# Binding a YukD-family protein along its strand and helix

A lone tryptophan marks the strand that, with a neighboring helix, forms the binding site on this target, a YukD-family type VII secretion protein from Limosilactobacillus. All structures and binding effects here are computed, not measured.

Target sequence: MATTPLMRISIQLHGQTWDLQIPRQMTLTNLATQLPDALAGLRVSLPPRFTLAITNKRLVVDRRSALGNYPLNDGDQLRVISHEV

Starting 66-residue minibinder: MIIIEVTKNGIYARRTGSNFILLLPLPKSKRKRRELVEEIIRYYRKLYDPNEEVEVIDKEEEEEDN

This is the structural model for those sequences.
Amino acid sequence: MATTPLMRISIQLHGQTWDLQIPRQMTLTNLATQLPDALAGLRVSLPPRFTLAITNKRLVVDRRSALGNYPLNDGDQLRVISHEV
Amino acid sequence: MIIIEVTKNGIYARRTGSNFILLLPLPKSKRKRRELVEEIIRYYRKLYDPNEEVEVIDKEEEEEDN
Repeated sequence: MATTPLMRISIQLHGQTWDLQIPRQMTLTNLATQLPDALAGLRVSLPPRFTLAITNKRLVVDRRSALGNYPLNDGDQLRVISHEV
Repeated sequence: MIIIEVTKNGIYARRTGSNFILLLPLPKSKRKRRELVEEIIRYYRKLYDPNEEVEVIDKEEEEEDN
């Protein structure tokens, strides 16, 4: 744990805020893959198809680039964007 | 209680009643997986309660090295 660089980011789901501690090399694609498993024990529902985006509208994050490469601070938040079909 | 889940997609740790979730990549070797789980336990016990109960849910197939 101390050997892996970590960063903190939050996500708001169903009126609740969850604080995530993730590796700085994590991508939005990787995180979207992990969230259903990580939240399964908490019975937090996610849309069947979704993407993640940073709520700061001025920061466009490449979904396959490491989040730690962006100027993100504690308190920045992710939003779940449902892709209903 | 501290809950640690070992899955093919990563290792996830949380404390019951907390909104804080630790998400880590899954180490490739079983030894490094055990070492990481032990490190997570030490982290939570140092931060909260040295005697806190821990549940490890290993969803990966156990495989001996070699």

The binder's third strand pairs with target D19 and Q21, its second strand faces the target helix, and its own helix meets the target's N-terminus. Each round mutates the best design so far, and only improvements carry forward. Residues belong to the binder unless marked as the target's.

## The central sheet

Y12 lies against target Q34, D37 and A38, while loop residue N19 hydrogen-bonds to the target T17 backbone. Should Y12L with N19D be considered a gain-of-binding variant?

No, it is predicted to lose binding. Leucine misses target Q34. Aspartate loses the T17 bond and sits near target D19, probably causing repulsion.

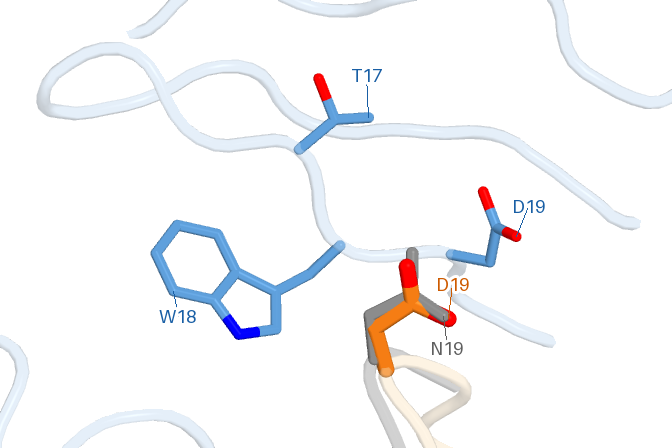
N19D beside target T17, W18 and D19, with the old side chain gray, the new orange and the target blue. Dashes in these pictures mark polar contacts in a single prediction; the text goes by what most predictions agree on, which may be fewer bonds.

On the third strand, I21 touches target L20 and L42, and L23 touches target L20, I22 and A38. Do I21V and L23I make the association less stable?

No, modelled stability is about the same. Valine loses both side-chain contacts and isoleucine exchanges target L20 for Q34, but backbone pairing survives, perhaps cushioning the change.

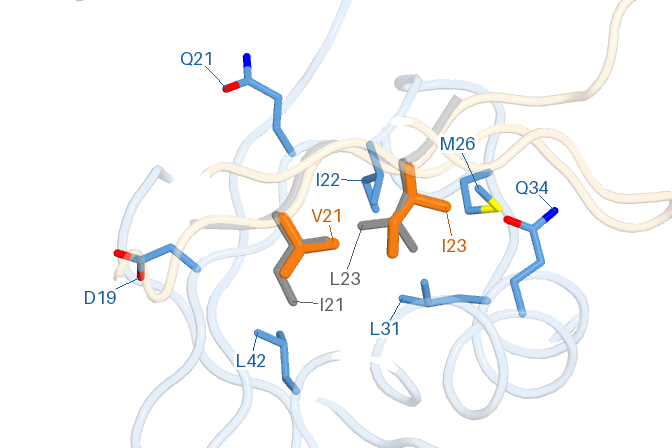
I21V and L23I with target Q21, I22, Q34 and L42.

Say we engineer Y12L, facing the target helix, and F20P, replacing a ring against target R8, D19 and Q21. Gain, loss, or no real change?

No real change is predicted. Leucine keeps tyrosine's partners. N19 loses its hydrogen bonds, possibly offset by new packing from N9, L22 and L24.

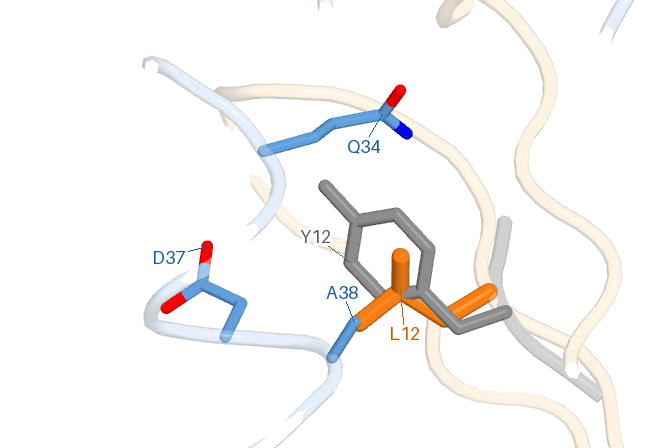
Y12L with target Q34, D37 and A38.

R14, on the second strand, touches target L42, while F20 covers target R8, D19 and Q21. On a budget reserved for better binders, does R14H with F20M qualify?

It qualifies: predicted binding rises, and both mutations stay. Histidine retains target L42, methionine releases target R8, and Y12 gains a hydrogen bond to target D37. Either mutation could be responsible.

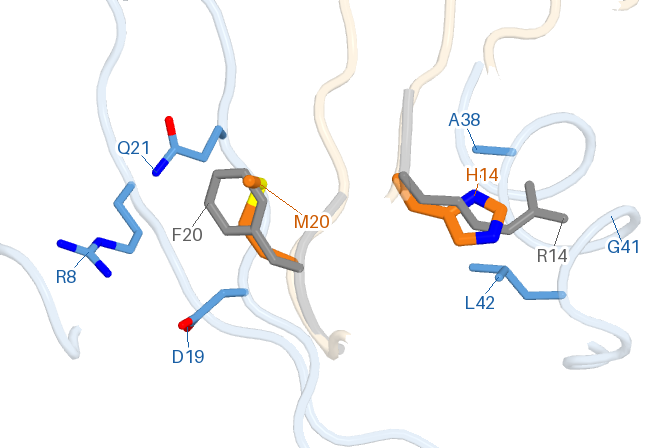
R14H and F20M with target R8, D19, Q21 and L42.

Y12 now bonds to target D37, and L23 touches target L20, I22, Q34 and A38. Which binds more strongly, Y12F with L23I or the best design so far?

The variant is predicted stronger and carries forward. Phenylalanine keeps its packing without the hydrogen bond, and isoleucine leaves target L20 and I22 for L31. Together they may fit the helix's nonpolar surface better.

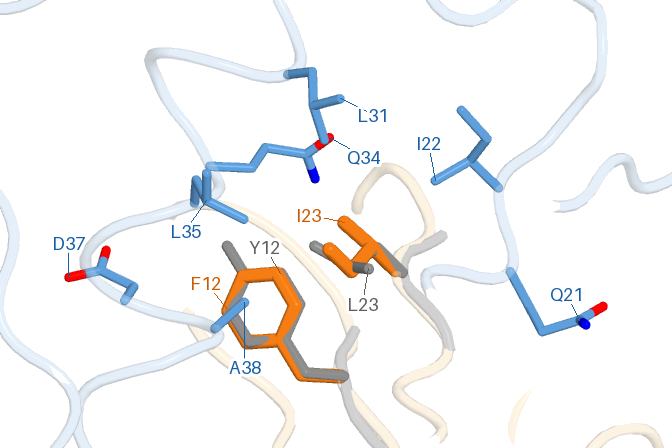
Y12F and L23I with target L31, Q34, D37 and A38.

## The flanking loops and strand pairing

F12 covers target Q34, D37 and A38, and N19 still bonds to target T17. Is F12M with N19T a gain-of-binding variant?

No, computed binding falls. Methionine misses target Q34 and threonine lacks the T17 bond; either loss may matter.

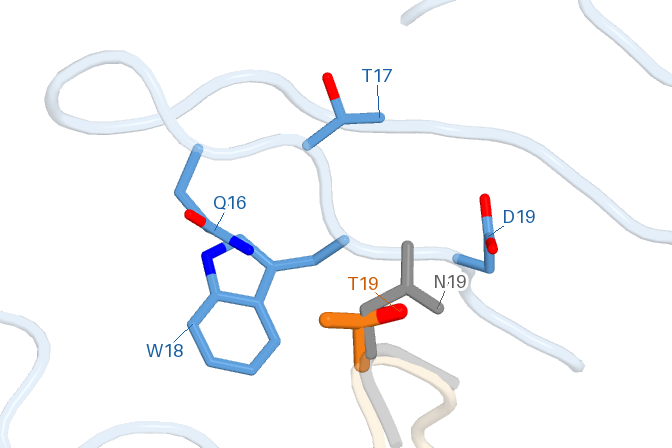
N19T with target T17, W18 and D19.

Loop residue N9 hydrogen-bonds to target Q34 and D37, whereas helix residue E38 has no lasting target partner. Do N9H and E38R destabilize the association?

No, predicted stability holds. Histidine keeps the backbone bond to target Q34 but merely touches D37, suggesting that the second bond is dispensable.

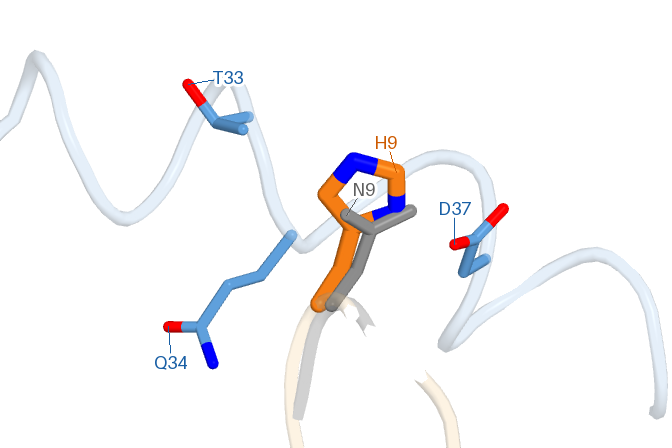
N9H with target T33, Q34 and D37.

M20 rests on target Q21, and helix residue Y43 on target M1. Would M20F with Y43R bring gain, loss, or no real change?

A predicted loss. Phenylalanine regains target R8 and D19, and arginine still touches target M1, but L22 loses target L6. Arginine may suit methionine less well than a ring does, though neither mutation is isolated.

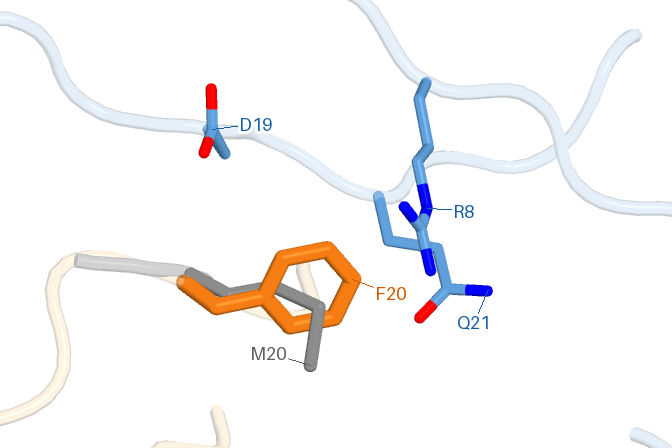
M20F with target R8, D19 and Q21.

H14 touches target L42, while third-strand L24 touches target P23 and bonds through its backbone to target Q34. If we can afford only improvements, does H14F with L24H qualify?

It doesn't: predicted binding drops sharply. Both positions keep their partners, and although L22 loses target L6, other contacts appear. The contacts do not explain so large a drop.

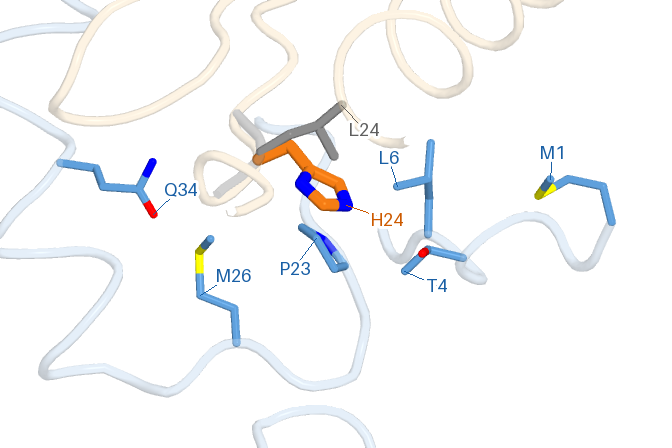
L24H with target L6, P23 and Q34.

N19 meets target T17, W18 and D19, and M20 meets target Q21. How does N19Y with M20N rank against the best design so far?

They look equivalent in the model. Tyrosine loses the T17 bond but reaches target Q16, which may compensate. Asparagine shifts to target D19.

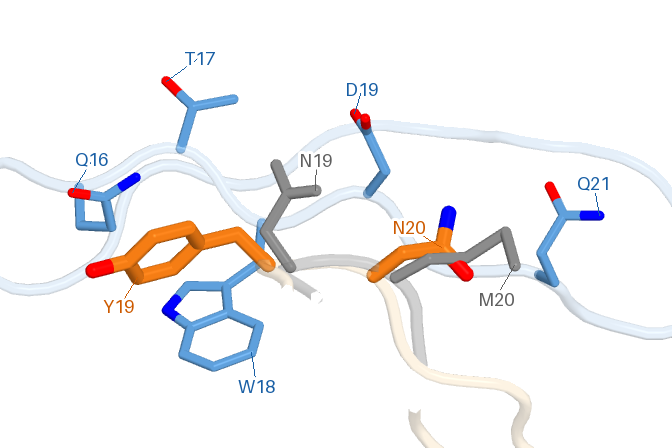
N19Y and M20N with target Q16, W18, D19 and Q21.

M20 and Y43 lean on target Q21 and M1, respectively. Should M20S with Y43F count as gaining binding?

No, the predicted effect is neutral. Serine hydrogen-bonds to target Q21, plausibly replacing the packing, and phenylalanine keeps a ring against target M1.

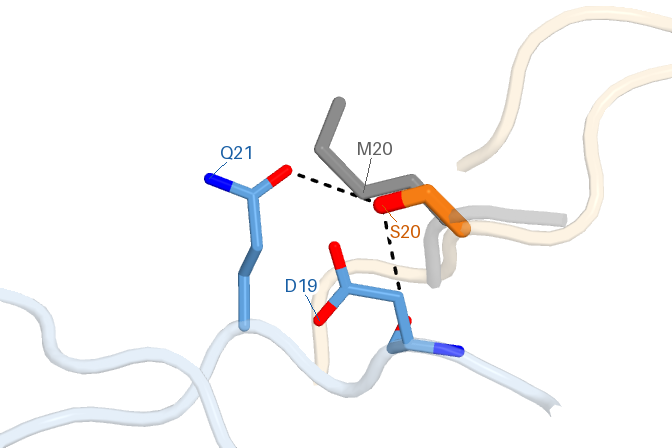
M20S with target D19 and Q21.

I21 nestles against target W18, L20 and L42, and I23 against target L31, Q34 and A38. Do I21M and I23W make the association less stable?

Yes, it is predicted to be far less stable. The binder cannot be placed reliably, so its contacts are unknown. Tryptophan may be too bulky for the groove, though methionine could contribute.

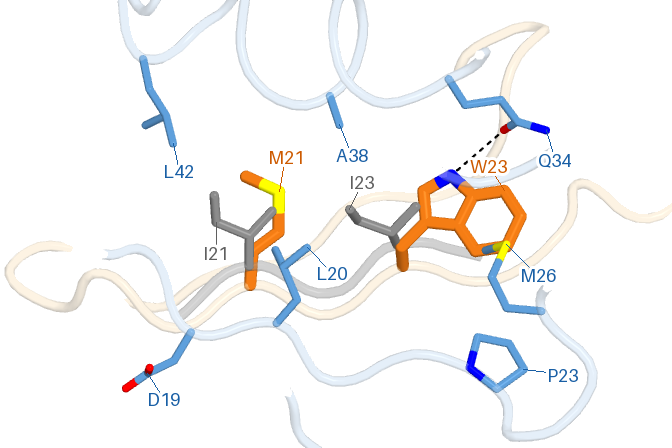
I21M and I23W with target L20, Q34, A38 and L42.

## The binder's tail and sheet

Tail residues E62 and E63 make no persistent target contact. Say we introduce E62L and E63L: gain, loss, or no real change?

A predicted gain, and both are kept. Neither leucine engages the target steadily, so contacts offer no explanation.

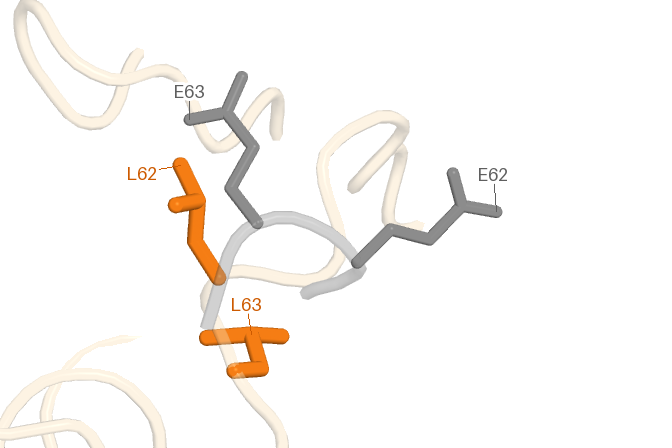
E62L and E63L, with the old binder overlaid on the new pose and no target residue close enough to draw.

M20 touches target Q21, and I23 now touches target L20, L31, Q34 and A38. Does M20P with I23L merit a budget limited to improvements?

It doesn't: computed binding falls steeply. Leucine misses target L31, and N19 loses its bonds to target T17 and D19. Proline may distort the pairing, but it was tolerated earlier, so context probably matters.

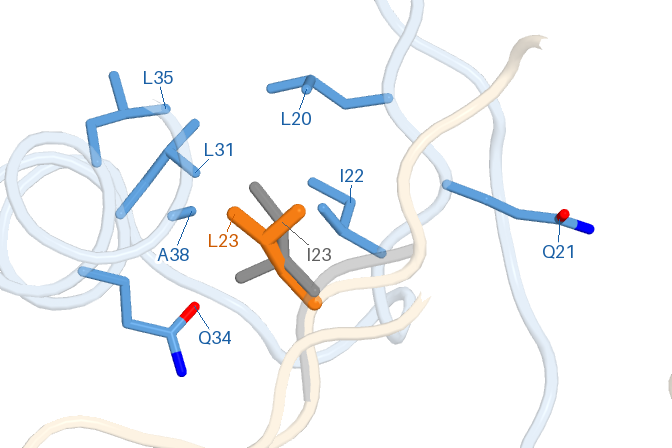
I23L with target L20, L31, Q34 and A38.

## Around the target's N-terminus

First-strand E5 grazes target D37 and G41, while helix residue E39 touches target M1 and bonds to the target A2 backbone. Which binds more strongly, E5W with E39F or the best design so far?

Neither, by prediction. Tryptophan bonds to the target D37 backbone and covers target A38, G41 and L42, while phenylalanine disengages. The effects may cancel.

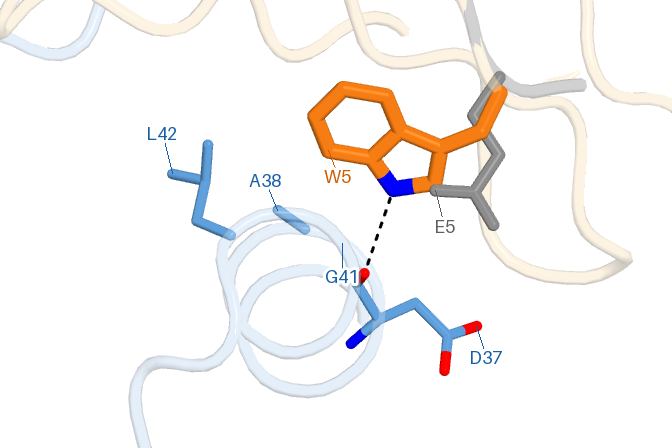
E5W with target D37, A38, G41 and L42.

L24 lies against target M1 and P23, and E39 holds target M1 and A2. Is L24K with E39K a gain-of-binding variant?

No, it loses predicted binding. K24 keeps only its backbone bond to target Q34, and K39 disengages. Charged lysine probably suits the methionine–proline patch poorly.

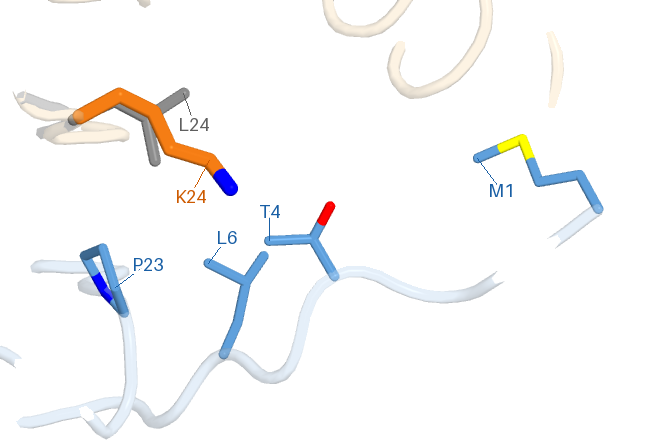
L24K with target M1, L6 and P23.

Helix residue L36 brushes target M1, and E39 bonds to target A2. Do L36M and E39T destabilize the association?

No, computed stability is similar. M36 has no lasting contact, and threonine touches target M1 without bonding to A2, so that bond appears optional.

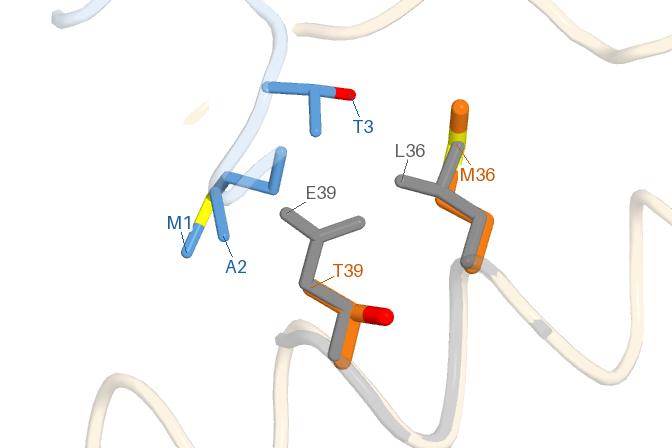
L36M and E39T with target M1, A2 and T3.

N19 bonds to target T17 and D19, and helix residue I40 touches target M1. With N19E and I40E, do we expect gain, loss, or no real change?

A predicted loss. E19 touches target W18 but loses the T17 bond, and E40 leaves target M1. Negative charge may be unwelcome beside target D19, beside the nonpolar methionine, or both.

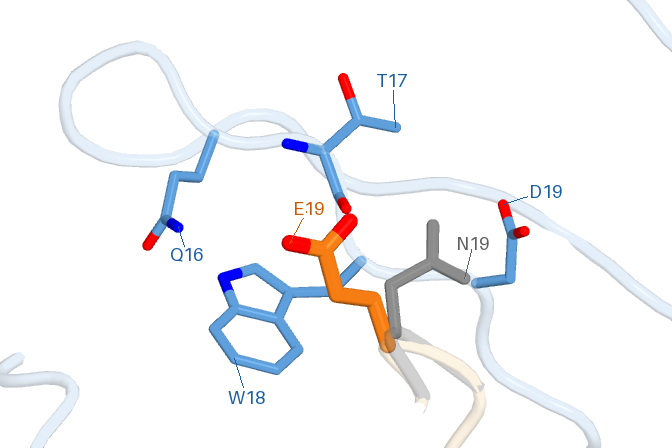
N19E with target T17, W18 and D19.

Third-strand L22 touches target L6 and Q21, while Y43 touches target M1 and bonds to target Q21. If only stronger binders get funded, does L22K with Y43I qualify?

It doesn't: modelled binding declines. Lysine keeps target L6 and bonds to Q21, but isoleucine disengages and E39 loses its bond to target A2. A looser hold on the N-terminus may be the cause.

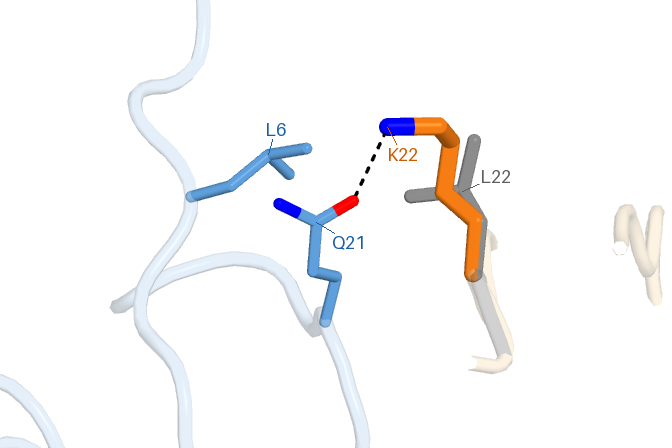
L22K with target L6 and Q21.

## What this target wants

The best design overall carries Y12F, R14H, F20M, L23I, E62L and E63L. It is predicted to bind far better than the start, with a confidently modelled interface.

Final sequence: MIIIEVTKNGIFAHRTGSNMILILPLPKSKRKRRELVEEIIRYYRKLYDPNEEVEVIDKEELLEDN

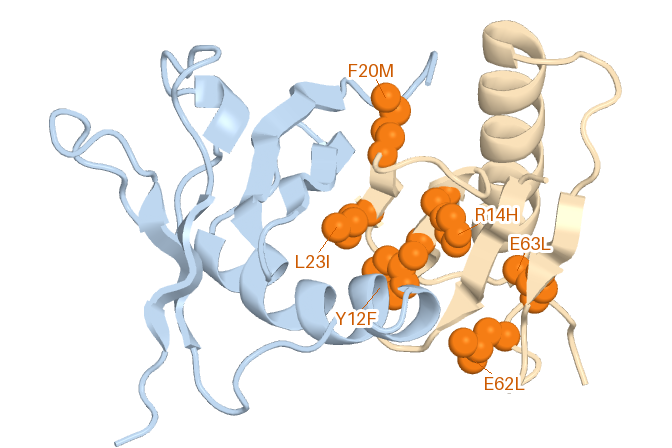
The final complex, with the target pale blue, the binder pale orange and mutated side chains as orange spheres.

The predictions favor a strand paired with target D19 and Q21, with medium-sized branched side chains at binder positions 21 and 23 filling the groove between target strand and helix. They favor F12 and H14 against that helix, N19 bonded to target T17, and nonpolar or aromatic residues at 24, 40 and 43 around target M1. Position 20 accepts methionine or small polar residues, and the tail leucines help for unexplained reasons.

The predictions disfavor designs with acidic residues at 19, great bulk at 23 or new charges around target M1, and proline at 20 looks risky. Because mutations come in pairs, each single-position preference remains an inference.